Interviewer: The starting design is a nanobody against the VapC45 PIN like domain-containing protein from Pseudomonadota.

Target: MTPKPSGDLVFFIDRSLGRKQVAQALRGAGATVEVHDDHFPQTTPDVDWLAEVGRRGWVVLSKDERIRRNRIERAALDAARVRAFFLTQQDITGQEMAELFNSALLGMTRRAVSEPAPFIFTVSRSGKFSRVK

Starting design: QVQLQESGGGLVQPGGSLRLSCAASGFTSINDIMSWVRQAPGKGLEVVSDISSDGSNTYYADSVRGRFTISRDNAKNTLYLQMNSLKPEDTAVYYCAKMNVARVYLLSKYRGPGTQVTVSS

Here is the predicted structure of the unmutated complex.
Amino acid sequence: MTPKPSGDLVFFIDRSLGRKQVAQALRGAGATVEVHDDHFPQTTPDVDWLAEVGRRGWVVLSKDERIRRNRIERAALDAARVRAFFLTQQDITGQEMAELFNSALLGMTRRAVSEPAPFIFTVSRSGKFSRVK
Amino acid sequence: QVQLQESGGGLVQPGGSLRLSCAASGFTSINDIMSWVRQAPGKGLEVVSDISSDGSNTYYADSVRGRFTISRDNAKNTLYLQMNSLKPEDTAVYYCAKMNVARVYLLSKYRGPGTQVTVSS
């Protein structure tokens, strides 16, 4: 893949990933990270922050299956042309999430620049990426 | 200013192995992701592999996964690419490059002059 002209890559973590551990780990590895609660009231509907995050071009990280499985939230993600990565593991600690996303960071970064928006990839506990259609 | 120098290229038969080295000088921080990229004749740059500053995380292009291994020795400020099971389509000039996750598109600014790898009978 030929590198493209520069642009800032920003990862946005939703409330399902917590406020501290994932953000700290990814920032320590050199990523630019934004946290939901720094930008939106905690009661903001998913469709609303998805629209705004899509407008900003930020890449969504989440484990909230409602977003990718429910028709309304999935349609909002697609309409906003969001690029997203979802953990498949649900019973996972904040530290384990941080380790998993940190180990997946390079893979997510390369996919975010090479794959056309919108997309959803799942990331398994073993670090395997699978495209959701 | 970072200086990068690749070495270890050469002519090798299909199925053979080569180990590329990249000597880095200047400032190298714990946030520096290093990459191997390659350019086959008449083609654009292809990212081959990335490695995080502490070596704990790696990425491989699908075309090389399982055959190539990226590593680094931070004490020697050196990046390596072990290339096994080489194929004619691996023929290219190989470059090492410094990159930043947030500015991933800036590979061409911080790369060395490259080393030629030719895989042919």

With each chain numbered sequentially, rather than by an antibody scheme, how does the binder sit?

Designer: Its Asp50, in the CDR2 loop, forms a salt bridge with target Arg110, which binder Ser35, Val47, Tyr59 and Met99 also contact. Ile33 in CDR1 rests on target Leu106. In CDR3, Val101 nestles among target Ala31, Leu105 and Thr109, and Ala102 hydrogen-bonds to target Leu9, backbone to backbone. All structures and binding effects here are computed, and would need experiments to confirm them.

Interviewer: Binder Thr58, in CDR2, grazes target Leu106. What's the effect of changing threonine 58 to tryptophan?

Designer: Strongly negative for predicted binding. No reliable pose emerges, perhaps because the large ring is hard to fit there.

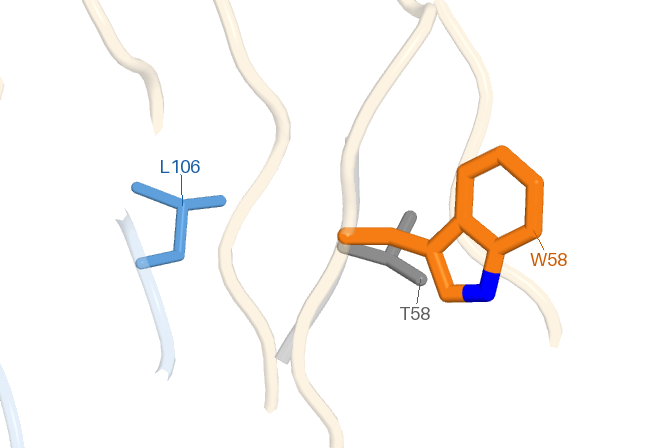
Threonine 58 to tryptophan beside target Leu106, with the old side chain gray, the new one orange and the target blue. Dashes in these pictures mark polar contacts in a single prediction; a bond that most other predictions lack is treated as absent in the text.

Interviewer: Binder Asp50 pairs with target Arg110, and Tyr105 in CDR3 lies against target Pro5, Ser6 and Val113. Does aspartate 50 to glutamate, with tyrosine 105 to tryptophan, outperform the start?

Designer: No, it is predicted to fall far short, with no dependable placement. Both side chains grow, but this design cannot separate their effects.

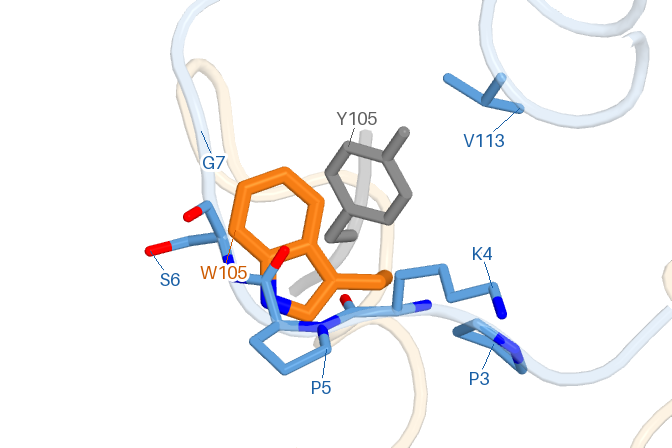
Tyrosine 105 to tryptophan, overlaid on the earlier pose, near target Pro5, Ser6 and Val113.

Interviewer: In CDR3, Val101 meets target Ala31, Leu105 and Thr109, while Leu107 brushes target Arg110. With valine 101 to tryptophan and leucine 107 to tyrosine, is binding tightened or loosened?

Designer: Greatly loosened, by the prediction, and the pose is uncertain. Tryptophan may overfill the valine's space, though either edit could be responsible.

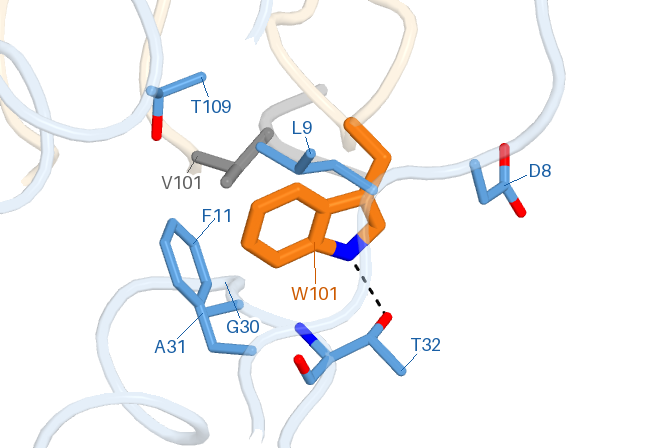
Valine 101 to tryptophan among target Leu9, Phe11, Ala31 and Thr109.

Interviewer: What does aspartate 50 to glutamate alone, at the salt bridge to target Arg110, do to affinity?

Designer: It sharply reduces predicted affinity and leaves no trustworthy pose. Glutamate keeps the charge but adds a carbon, so this site probably depends on the acid's exact reach.

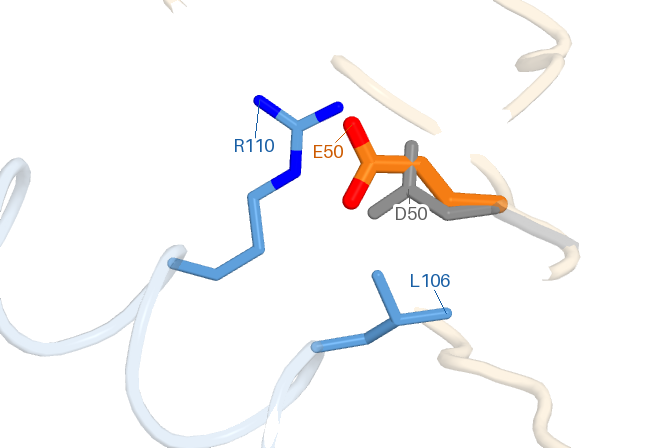
Aspartate 50 to glutamate, overlaid on the earlier pose, with target Leu106 and Arg110.

Interviewer: Asn57 in CDR2 touches target Ser103, and Val104 in CDR3 touches target Thr109 and Val113. What's the effect of asparagine 57 to glutamate with valine 104 to threonine?

Designer: Very negative, as modelled, with no settled placement. Threonine puts a hydroxyl into a largely nonpolar contact, a plausible cost that isn't isolated here.

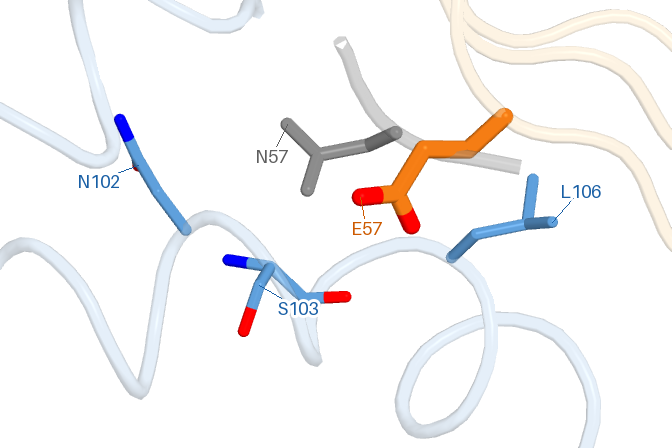
Asparagine 57 to glutamate near target Asn102, Ser103 and Leu106.

Interviewer: Take asparagine 57 to glutamate again, beside target Ser103, now with leucine 107 to threonine, at the fringe of target Arg110. Does that beat the start?

Designer: No, it is expected to bind far more weakly. There is no credible pose, so contacts cannot explain why.

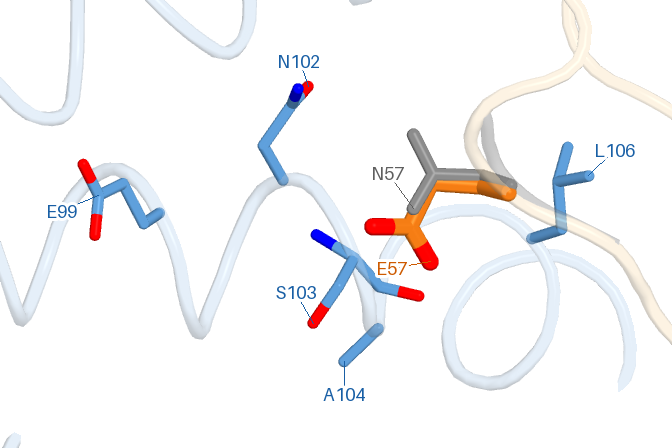
Asparagine 57 to glutamate, overlaid on the earlier pose, near target Glu99, Ser103 and Leu106.

Interviewer: Does tyrosine 105 to leucine, replacing the ring against target Pro5, Ser6 and Val113, tighten or loosen binding?

Designer: It loosens predicted binding, and the placement becomes unreliable. Branched leucine may be a poor substitute for a flat ring there. The start remains the running best.

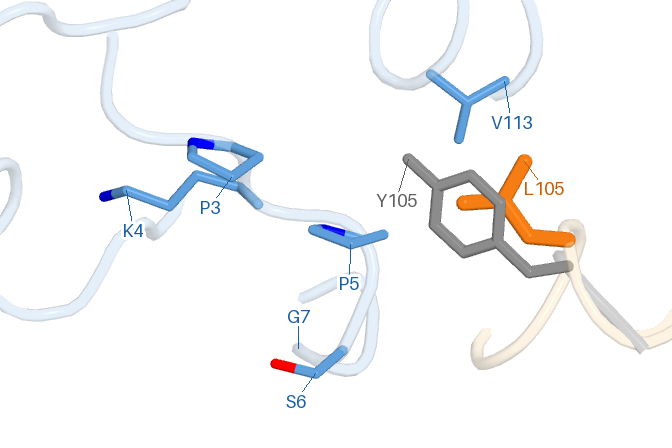
Tyrosine 105 to leucine beside target Pro5, Ser6 and Val113.

Interviewer: What happens to affinity with asparagine 57 to glutamate, beside target Ser103, plus tyrosine 105 to glycine, which takes that same ring away?

Designer: Predicted affinity rises greatly, and both edits enter the running best. The binder shifts: its Gly105 has no lasting contact, and its Glu57 only skims target Ser103, Leu106 and Gly127. Binder Ile33 gains target Leu105, while binder Asp50 and Ser52 settle against target Leu106. In exchange, binder Ser35 and Val47 release target Arg110, and binder Tyr59 leaves target Leu106.

Glycine may free CDR3 to reseat the binder, as leucine or tryptophan might not. But neither edit appears alone, so the credit belongs to the pair.

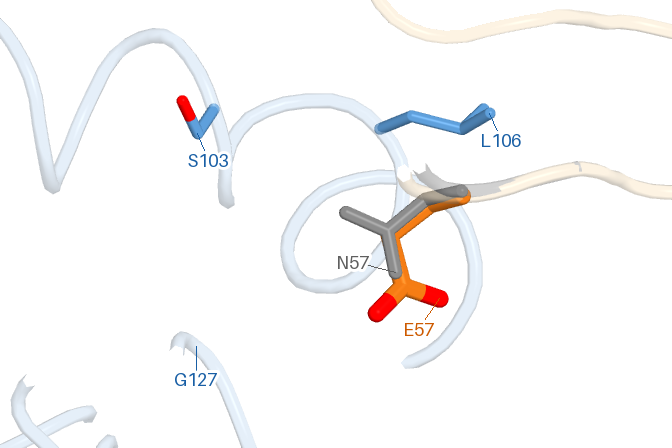
Asparagine 57 to glutamate, with the old binder overlaid on the new pose, near target Ser103, Leu106 and Gly127.

Interviewer: Besides those light Glu57 contacts, the binder still has Val101 against target Ala31, Leu105 and Thr109. Does glutamate 57 to aspartate with valine 101 to phenylalanine outperform the running best?

Designer: No, its computed binding is much weaker. Asp57 rests on target Leu106, and Phe101 adds target Gly30. However, binder Ala102 loses its backbone bond to target Leu9, and binder Ser52 and Arg103 come off target Leu106 and Asp8, respectively. The ring may wedge CDR3 away, which would fit the tryptophan design, though both include another edit.

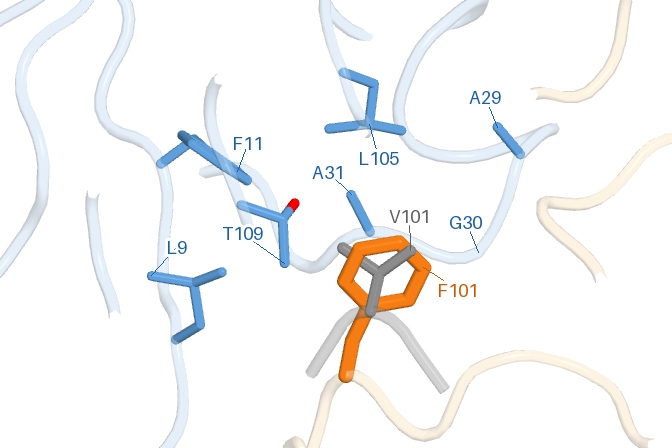
Valine 101 to phenylalanine among target Leu9, Gly30, Ala31, Leu105 and Thr109.

Interviewer: Asp54 in CDR2 touches and hydrogen-bonds to target Ser103. With aspartate 54 to histidine, is binding tighter or looser?

Designer: Seemingly neither, in the prediction. His54 makes no persistent contact, suggesting that the bond adds little, perhaps because water competes for it. Aspartate stays.

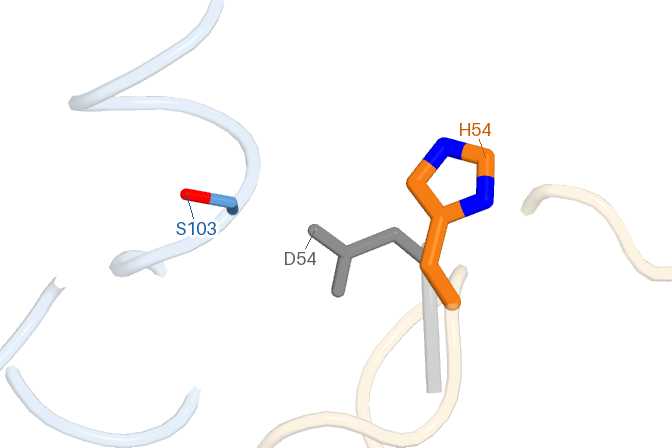
Aspartate 54 to histidine near target Ser103.

Interviewer: Binder Ala102 makes the backbone bond to target Leu9. What does alanine 102 to lysine do to affinity?

Designer: It leaves expected affinity about level. Lysine keeps the bond and also lies against target Asp8. A backbone interaction can survive a change of side chain, which probably explains the tolerance. The edit isn't carried forward.

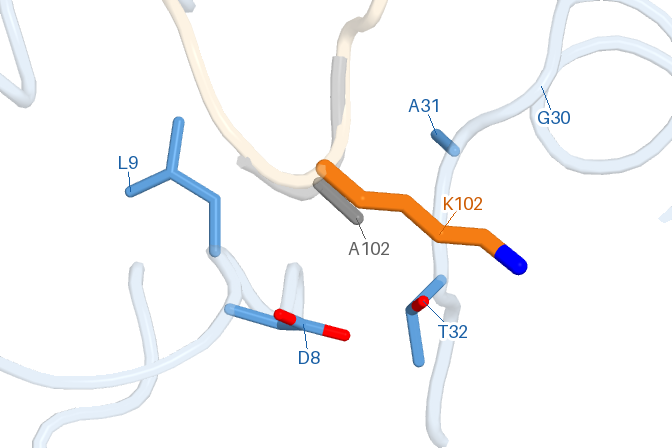
Alanine 102 to lysine beside target Asp8 and Leu9.

Interviewer: Binder Ile33 sits on target Leu105 and Leu106, and binder Val104 on target Val113. What's the effect of isoleucine 33 to leucine with valine 104 to alanine?

Designer: Heavily negative, as computed, with no convincing pose. One hydrophobic side chain changes shape and the other shrinks, and either could spoil the fit.

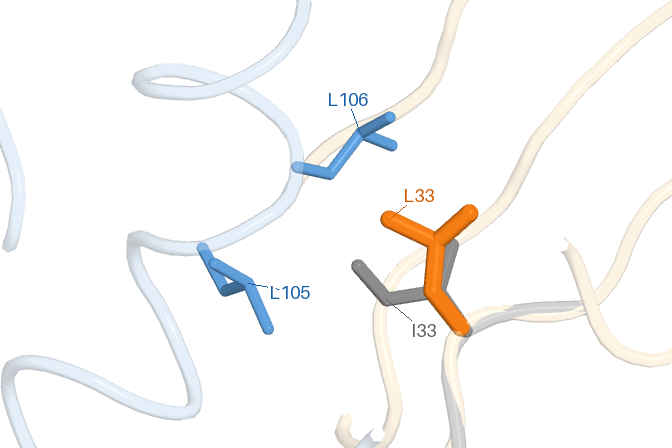
Isoleucine 33 to leucine, overlaid on the earlier pose, with target Leu105 and Leu106.

Interviewer: Does isoleucine 33 to leucine alone, against those same target leucines, outperform the running best?

Designer: No, it too is predicted to bind far more weakly and lacks a reliable pose. Size and hydrophobicity hardly change, so the position of the branch probably matters. The effect of alanine at binder position 104 remains unknown.

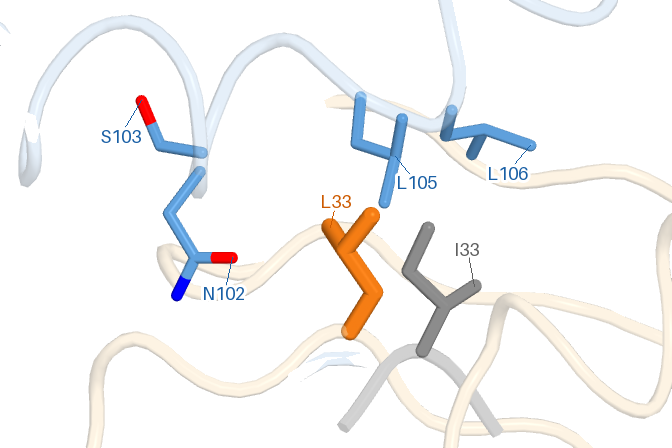
Isoleucine 33 to leucine near target Asn102, Leu105 and Leu106.

Interviewer: Asp32 in CDR1 lightly touches target Gly28 and Ala29, while the binder's own Leu106, in CDR3, has no stable contact. Do aspartate 32 to isoleucine and leucine 106 to glutamate tighten or loosen binding?

Designer: They tighten modelled binding, and both join the running best. Ile32 just reaches target Gly28, Glu106 holds no contact, and binder Ala102 now meets target Asp8. Removing a charge beside a nonpolar patch may help, as may making an unengaged position polar, but their shares are unresolved.

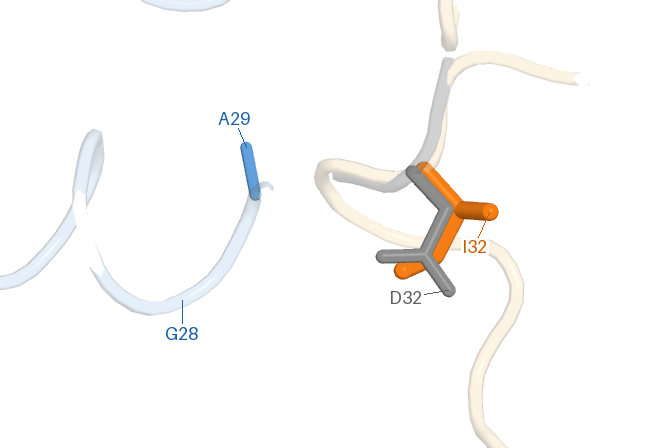
Aspartate 32 to isoleucine beside target Gly28 and Ala29.

Interviewer: Ser29 in CDR1 has no regular contact with the target. What does serine 29 to phenylalanine do to affinity?

Designer: It raises predicted affinity, so it is kept. Phe29 doesn't engage the target either, but binder Ile32 now rests on target Ala29, and target Asn102 gains hydrogen bonds with binder Ser53 and the backbone of binder Asn31. The ring may act indirectly by shaping CDR1.

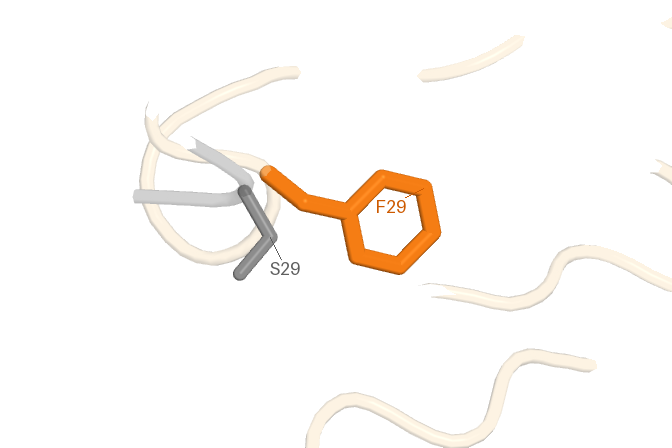
Serine 29 to phenylalanine, with no target residue near enough to draw.

Interviewer: With binder Ile32 on target Ala29 and binder Val104 on target Val113, what's the effect of isoleucine 32 to glutamate plus valine 104 to tryptophan?

Designer: Strongly negative, by the prediction. Trp104 spreads across target Thr109, Arg110 and Val113, but Glu32 disengages, the bonds to target Asn102 disappear, and binder Met99 leaves target Leu106. The charge may unsettle CDR1, or the ring may prop the interface open.

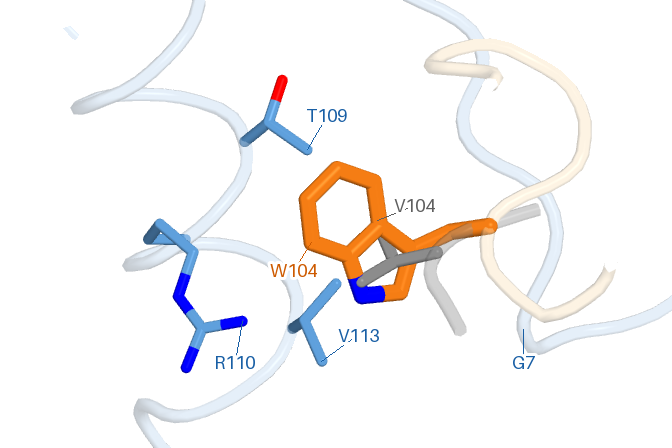
Valine 104 to tryptophan near target Thr109, Arg110 and Val113.

Interviewer: Which design is best overall?

Designer: The one combining serine 29 to phenylalanine, aspartate 32 to isoleucine, asparagine 57 to glutamate, tyrosine 105 to glycine and leucine 106 to glutamate. It is predicted to bind far better than the start, with a confidently modelled interface.

Its sequence: QVQLQESGGGLVQPGGSLRLSCAASGFTFINIIMSWVRQAPGKGLEVVSDISSDGSETYYADSVRGRFTISRDNAKNTLYLQMNSLKPEDTAVYYCAKMNVARVGELSKYRGPGTQVTVSS

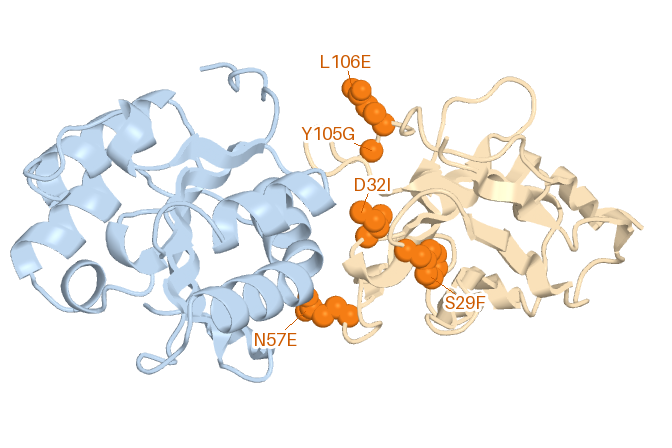
The final complex, with the target pale blue, the binder pale orange and side chains that differ from the start as orange spheres.

Interviewer: What does this target want from a binder?

Designer: The predictions favor a closely fitted hydrophobic center around target Leu105 and Leu106, bordered by polar contacts. The clearest preferences are binder Ile33 on those leucines and binder Asp50 at target Arg110, where even conservative edits cost heavily. Compact valines at binder positions 101 and 104 also seem suitable, though that evidence comes from paired edits.

Around this center, binder Glu57 and Arg103 end up in salt bridges with target Arg111 and Asp8, respectively. Binder Asn31 and Ser53 hold target Asn102, and binder position 102, as alanine or lysine, bonds to the backbone of target Leu9.

In the binder's loops, the predictions favor Phe29, Gly105 paired with Glu57, and Ile32 paired with Glu106, possibly for how they position their neighbors. They argue against tryptophan at 58 and, less certainly, large rings at 101 or 104, where extra local contact can come with the loss of hydrogen bonds elsewhere.